Designing a minibinder against a Clostridium glyoxalase

The binder covers a surface of strands, loops and a stretch of helix on its target, a glyoxalase from an unclassified Clostridium. Hydrophobic side chains lie there among polar and charged ones. All structures and binding effects described here are computed, not measured.

The target's sequence: MKLRNVLIVVKDIEQSKKYYHDLFGLEMLLDNGENMILSEGLVLQEEECWKDFLQGDVLPRNNHSELYFEEAEIERFVDKLERLYPETEYVNPLTTHSWGQKVIRFYDLDGNLIEVGTPA

The 72-residue starting binder: RASPEEQRERAEEVAASIVEQLRDLGYRNVRAEVYPSEGGFTIEFYAENDDGLLFLRVYLYNGKAINQQLYQ

A model of the two together, with the target as the first chain:
């Protein structure tokens, strides 16, 4: 069994493509239209067609999942995040755990939960 | 709500776009097969490069891409 990809739901695929490229350097691999494959196995799915297909709601900020990114230069990352996306909603600010790891949690443009942390 | 004919036309457009994208990425012998499937249309892509074979399947519901499987 292999975990092939993770799909996140977004309102605007081009805006989210730019967001994940700007912050994490993810590259577009294939543009399928309402579905876009990015590097690292991340897939962007347009929200309205997803709701239509599932016959259900998409719930932002539901905290049922978290994307985790590793960044050694986390203070530089936070500076970039605040500069490029000043309206970011944080779950916790940059915080140092008792074991020394630094982490920050926030929502992407669509309420998908992200954590960035230093190498353990 | 798209008709079956409109959904097929959209699927053919998506197929052509992805064929071009695969060629731009350096793949050779790129081909696509479009067929009706439960609730929509499926497109299957086959291609190759120096690293090996590519298979991609894209499923369209009401003319919009909502699922995919990529193998390399």
């Amino acid at each position: 069994m292999k975990l092939r990809n993770v799909l996140i739901v977004v309102k605007d695929i081009e805006q989210s493509k730019k967001y994940y490229h700007d912050l994490f350097g993810l590259e577009m691999l294939l543009d399928n239209g309402e579905n876009m494959i990015l590097s690292e196995g991340l897939v962007l799915q347009e929200e309205e067609c997803w709701k239509d297909f599932l016959q259900g709601d998409v719930l932002p900020r539901n905290n049922h999942s978290e994307l985790y990114f590793e960044e050694a230069e986390i203070e530089r990352f936070v500076d970039k995040l605040e500069r490029l996306y000043p309206e970011t909603e944080y779950v916790n600010p940059l915080t140092t755990h008792s074991w020394g790891q630094k982490v920050i949690r926030f929502y992407d443009l669509d309420g998908n939960l992200i954590e960035v942390g230093t190498p353990a | 709500r798209a008709s079956p004919e409109e959904q097929r036309e959209r699927a053919e457009e998506v197929a052509a776009s992805i064929v071009e994208q695969l060629r731009d990425l350096g793949y050779r012998n790129v081909r696509a097969e479009v067929y009706p499937s439960e609730g929509g249309f499926t497109i299957e892509f086959y291609a190759e490069n120096d690293d090996g074979l590519l298979f991609l399947r894209v499923y369209l519901y009401n003319g919009k891409a909502i699922n995919q499987q990529l193998y390399q």

The binder meets this surface with helix 1 and strands 3 and 4. Residues belong to the binder unless marked as the target's. Each candidate is made from and compared with the incumbent, the best design so far, which is initially the starting binder.

In strand 3, Y61 lies against target D52 and F53, while I66 in strand 4 rests on target C49, W50 and F53. Does Y61H/I66L push the predicted affinity up or down?

Down, and a long way. H61 hydrogen-bonds to target D52 and still meets target F53. L66 keeps the same hydrophobic partners and adds a backbone hydrogen bond to target N35, but L70 loses its hold on target I37. The new bonds may not repay poorer packing, though either mutation could be responsible.

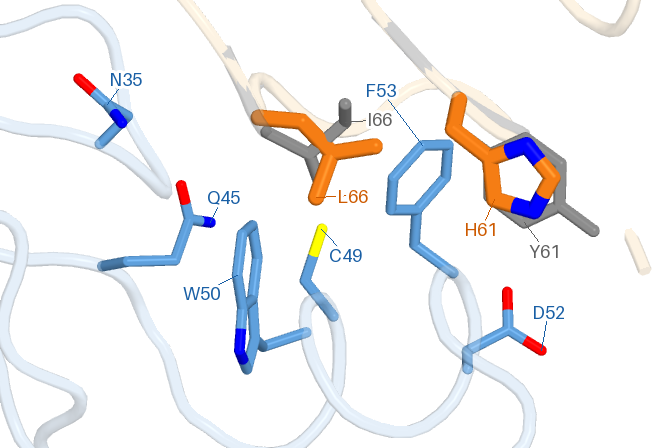
Y61H/I66L beside target N35, Q45, C49, W50, D52 and F53, with old side chains gray, new ones orange and target residues blue. Here and below, any dashes link polar atoms that lie close in one sampled model; the discussion ignores those that don't recur across predictions.

Q21 in helix 1 leans on target D31 and hydrogen-bonds to its backbone, and N67 in strand 4 grazes target N35 and Q45. Would Q21T/N67F outcompete the incumbent?

No, it is predicted to lose badly. No reliable bound arrangement emerges, so there are no new contacts to read. Threonine may be too short to make glutamine's hydrogen bond, or the bulky phenylalanine may interfere.

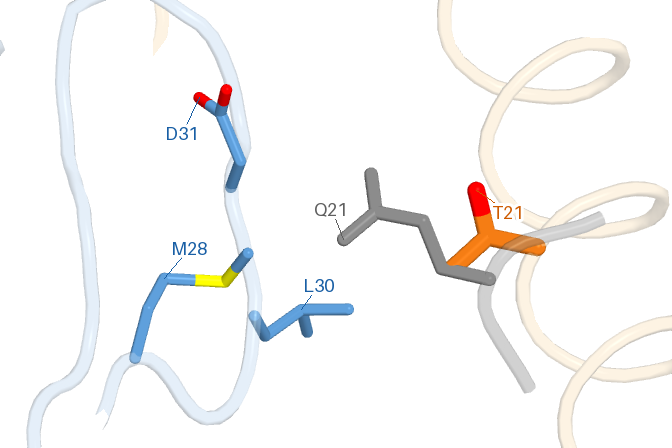
Q21T near target M28, L30 and D31.

L56 in strand 3 lightly touches target L30, N32 and I37, and Y71 in strand 4 lies against target R4. How does L56I/Y71N affect the computed favourability of binding?

It goes down. I56 brushes only target L30, N71 hydrogen-bonds to target R4, and Q68 gains contact with target V43. Isoleucine's earlier branch may fit less well, or an exposed hydrogen bond may be worth less than the ring it replaces.

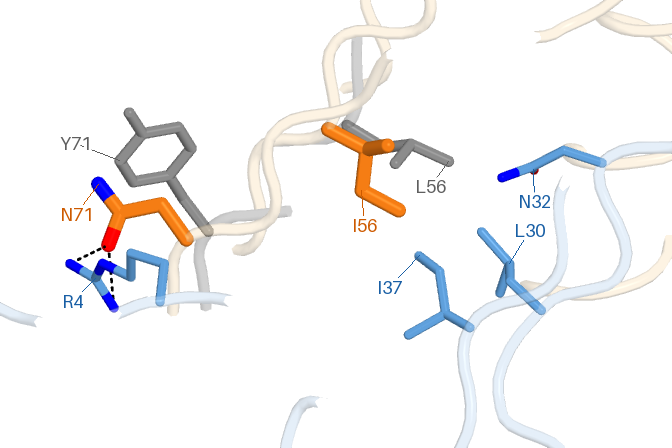
L56I/Y71N with target R4, L30, N32 and I37.

I66 sits on target C49, W50 and F53, and Y71 on target R4. I66V/Y71E: keep or toss?

Keep; predicted binding improves, and this candidate becomes the incumbent. The smaller V66 retains the same partners on the target's helix, while E71 only skims target R4. Valine may suit the strand and its pocket, and glutamate may benefit from the nearby positive charge, but their contributions cannot be separated.

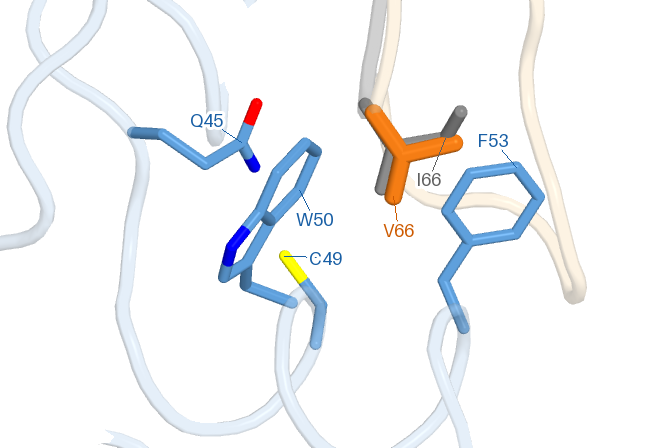
I66V among target Q45, C49, W50 and F53.

Q21 bonds to the backbone of target D31, and L56 grazes target L30, N32 and I37. Which way would you expect Q21L/L56G to move affinity?

Sharply down, by the prediction, and the binder can no longer be placed with confidence. Leucine's side chain cannot hydrogen-bond, and glycine tends to destabilise a strand, so both are plausible causes.

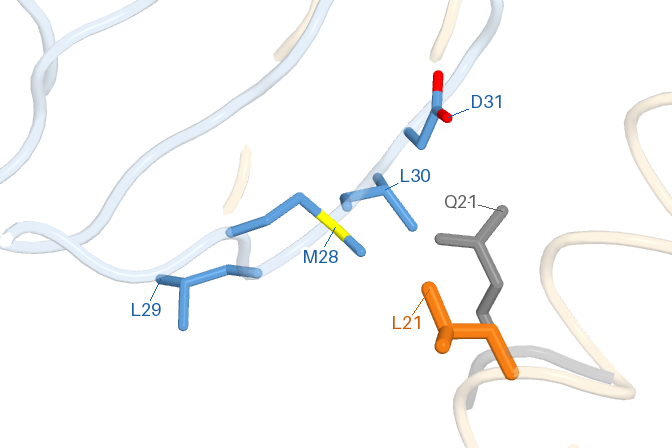
Q21L alongside target M28, L29, L30 and D31.

L25 in helix 1 just reaches target L29 and L30, and N67 just reaches target Q45. Would L25R/N67S beat the incumbent to the target?

Plausibly not; they are modelled as evenly matched, and the incumbent stays. R25 lies against target L29 and hydrogen-bonds to its backbone, while S67 has no lasting contact. Elsewhere, R10 loses its salt bridge to target E34 and V66 its packing against target C49, so gains and losses may cancel.

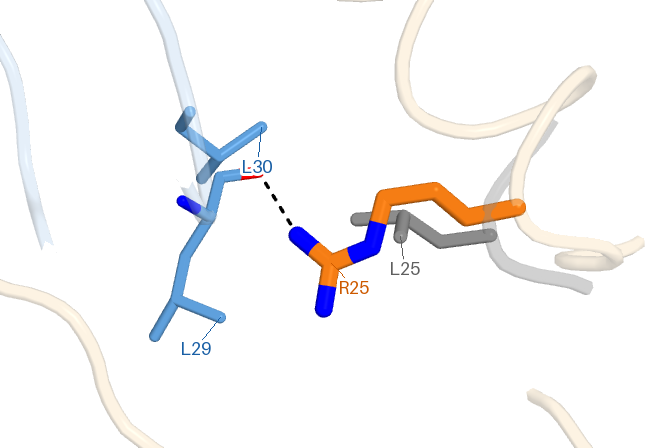
L25R next to target L29 and L30.

S17 in helix 1 brushes target D31, as L56 does target L30, N32 and I37. What does S17N/L56S do to the favourability of binding?

It is predicted to fall. N17 finds no stable partner, S56 grazes only target L30, and Y59 in strand 3 no longer rests on target F53. A small polar residue at position 56 may support that strand less well than leucine.

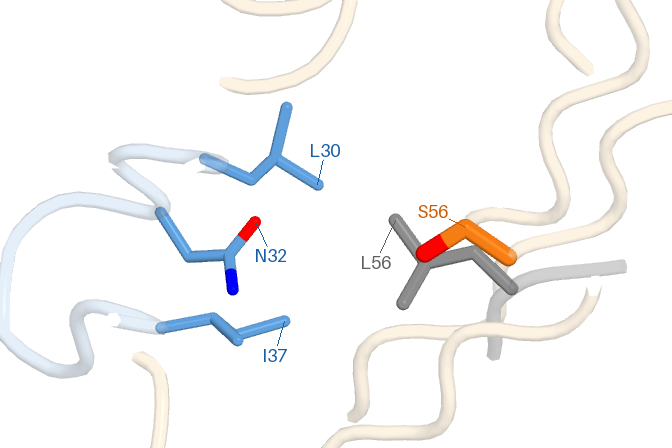
L56S with target L30, N32 and I37.

V14 in helix 1 makes slight contact with target N32, and Y61 covers target D52 and F53. V14I/Y61I: keep or toss, binding-wise?

Toss; computed binding is far worse. I14 still only grazes target N32, I61 hardly reaches target F53, and Y59 loses its packing there. N67 gains a backbone hydrogen bond to target Q45, and Q68 engages target N35 and V43, but these apparently cannot replace the aromatic contacts.

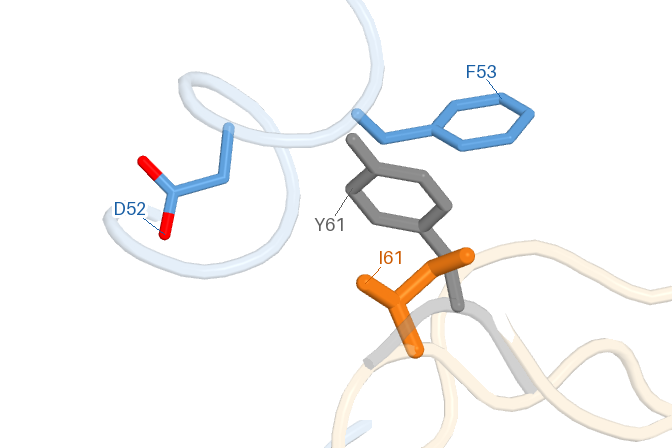
Y61I beside target D52 and F53.

V14 skims target N32, while V30, in a loop, has no regular contact with the target. Do you think V14L/V30I raises or lowers the modelled affinity?

Neither, it seems, so the incumbent remains. L14 now settles against target N32, I30 stays out of the interface, and the salt bridge from R10 to target E34 disappears. The added packing may offset that loss, or neither may matter much.

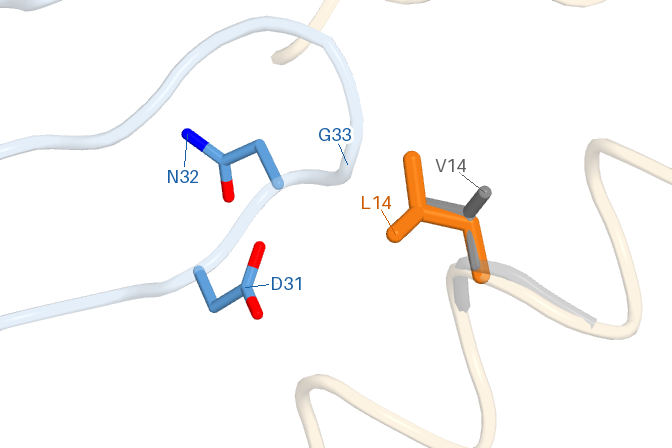
V14L near target D31, N32 and G33.

K64 in strand 4 lies along target E34 and C49, and E71 lightly touches target R4. Would K64M/E71R outcompete the incumbent?

No, it is expected to lose. M64 keeps lysine's contacts, but R71 puts a positive charge close to target R4. Repulsion is a likely reason, and removing lysine's charge beside target E34 may add to the cost.

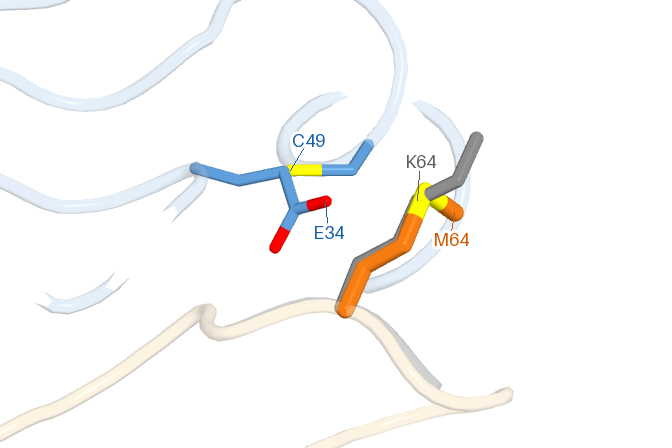
K64M with target E34 and C49.

R10 in helix 1 forms a salt bridge with target E34, and L70 in strand 4 rests on target I37. How is the predicted favourability of binding affected by R10Y/L70H?

It drops steeply, leaving no trustworthy model of the complex. Other candidates lose the salt bridge without a net penalty, which casts suspicion on placing polar histidine by a hydrophobic partner, although Y10 could do harm of its own.

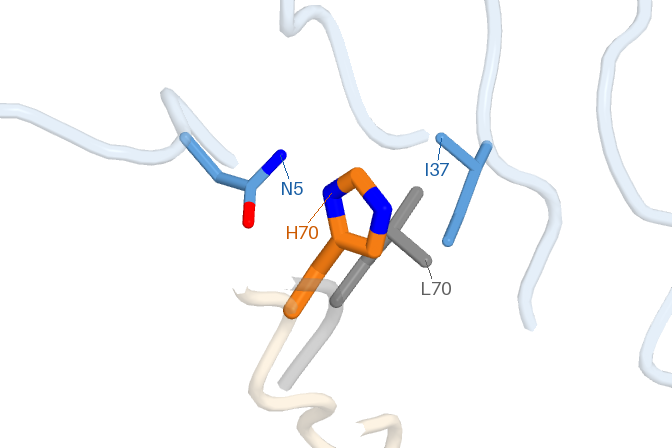
L70H near target N5 and I37.

L25 grazes target L29 and L30, and Y61 lies on target D52 and F53. Is L25E/Y61V one to keep or toss?

Toss; predicted binding worsens greatly. E25 makes no sustained contact. V61 still meets target F53, but Y59 loses that partner and V66 loses target W50. Replacing the tyrosine seems to loosen packing across the target's helix, though E25 may share the blame.

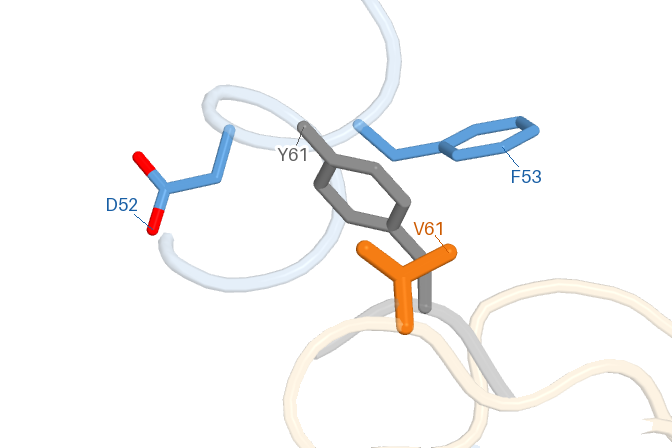
Y61V beside target D52 and F53.

S17 just touches target D31, and L70 presses against target I37. Does S17L/L70M push the computed affinity up or down?

Down. L17 has no steady partner, and M70 merely brushes target R4, L29 and I37. Flexible methionine may trade one well-seated contact for several glancing ones, while the effect of L17 is unresolved.

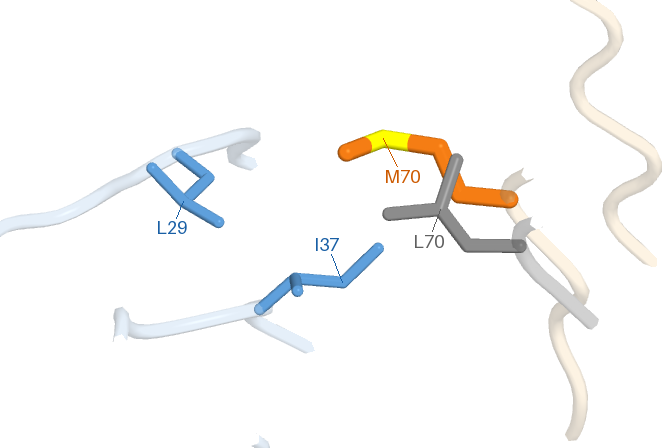
L70M with target L29 and I37.

N67 makes slight contact with target Q45, as E71 does with target R4. Would N67R/E71F win a competition with the incumbent?

Plausibly not; their predicted binding is about equal, and the incumbent holds. R67 skims target N35 and Q45, and F71 skims target R4. Both positions remain marginal, which may explain their tolerance of such different chemistry.

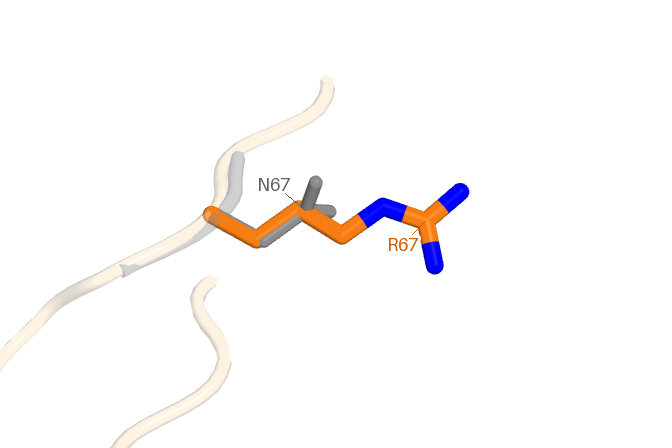
N67R, with no target residue close enough to be drawn.

Q21 rests on target D31 and bonds to its backbone, while E71 grazes target R4. How does the favourability of binding respond to Q21M/E71M?

It is computed to fall a long way. M21 lies against target L30 and D31 without the hydrogen bond, L22 loses its packing on target L30, and M71 has no persistent contact. Since position 71 appears to tolerate phenylalanine, losing glutamine is the likelier cause.

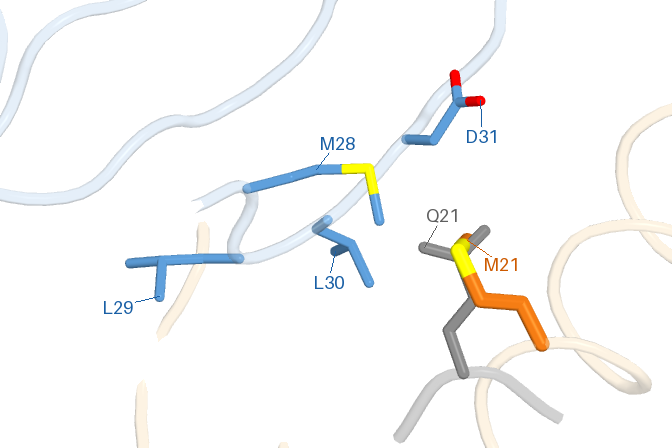
Q21M alongside target M28, L29, L30 and D31.

V14 brushes target N32, and Q68 in strand 4 leans on target I37. V14L/Q68A: keep or toss?

Keep; modelled binding improves, making this the incumbent. L14 fits against target N32, and A68 maintains the contact with target I37. V14L brings no net gain when paired with V30I, which points towards Q68A or the combination without isolating either. Alanine may preserve the packing while avoiding the cost of confining a long polar side chain.

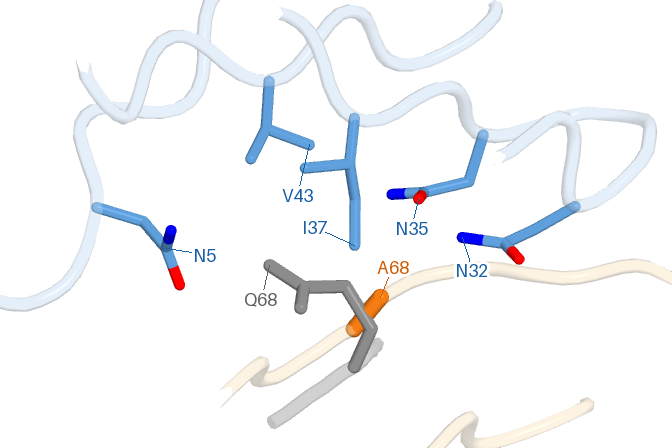
Q68A among target N5, N32, N35, I37 and V43.

In this incumbent, L22 in helix 1 and L56 both press against target L30. Does L22V/L56M move the predicted affinity up or down?

Down. The shorter V22 scarcely reaches target L30, although M56 keeps its contact there and L25 gains one. Lost reach at position 22 is a plausible cause, but methionine may also fit less well.

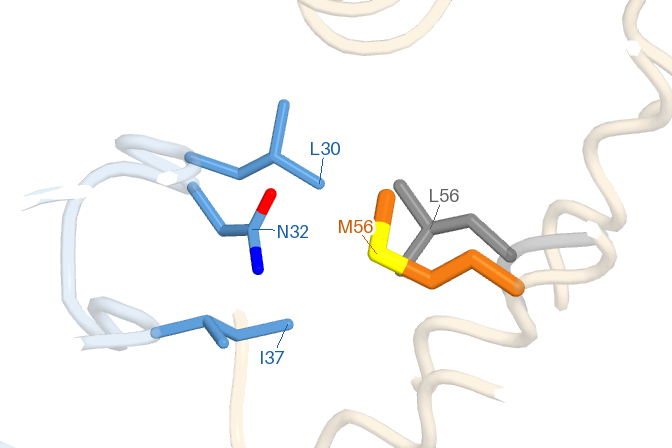
L56M with target L30, N32 and I37.

The best design overall carries V14L/I66V/Q68A/Y71E and is predicted to bind far better than the start. Its interface is modelled with confidence and includes a salt bridge between E71 and target R4.

Its sequence: RASPEEQRERAEELAASIVEQLRDLGYRNVRAEVYPSEGGFTIEFYAENDDGLLFLRVYLYNGKAVNAQLEQ

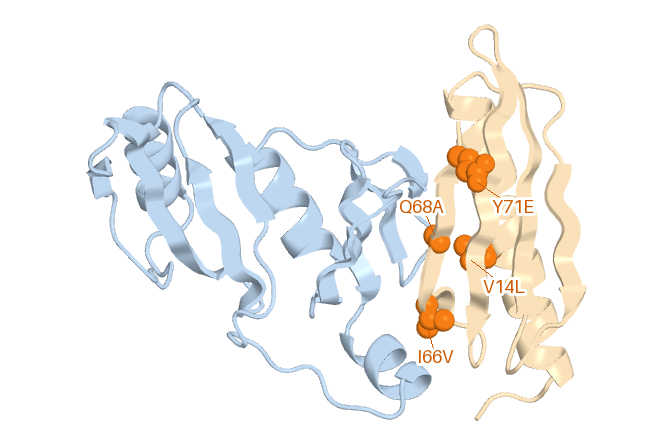
The whole final complex, with the target pale blue, the binder pale orange and the side chains of V14L/I66V/Q68A/Y71E as orange spheres.

Because the mutations come in pairs, preferences at single positions are inferences. The predictions favour aromatic Y59 and Y61 against target F53, with a compact valine at 66 meeting target C49, W50 and F53. In helix 1 they favour glutamine at 21, able to bond to the backbone of target D31. Leucines at 22 and 56 cover target L30, while L14 and I18 cover target N32. Along strand 4, K64 lies by target E34, A65 makes backbone hydrogen bonds to target E34 and Q45, a small A68 and a hydrophobic L70 meet target I37, and an acidic residue at 71 complements target R4.

The salt bridge from R10 looks dispensable, and position 67 appears to accept serine or arginine. The predictions argue against replacing Q21 or Y61, exchanging the leucines at 22, 56 or 70, and putting a positive charge next to target R4.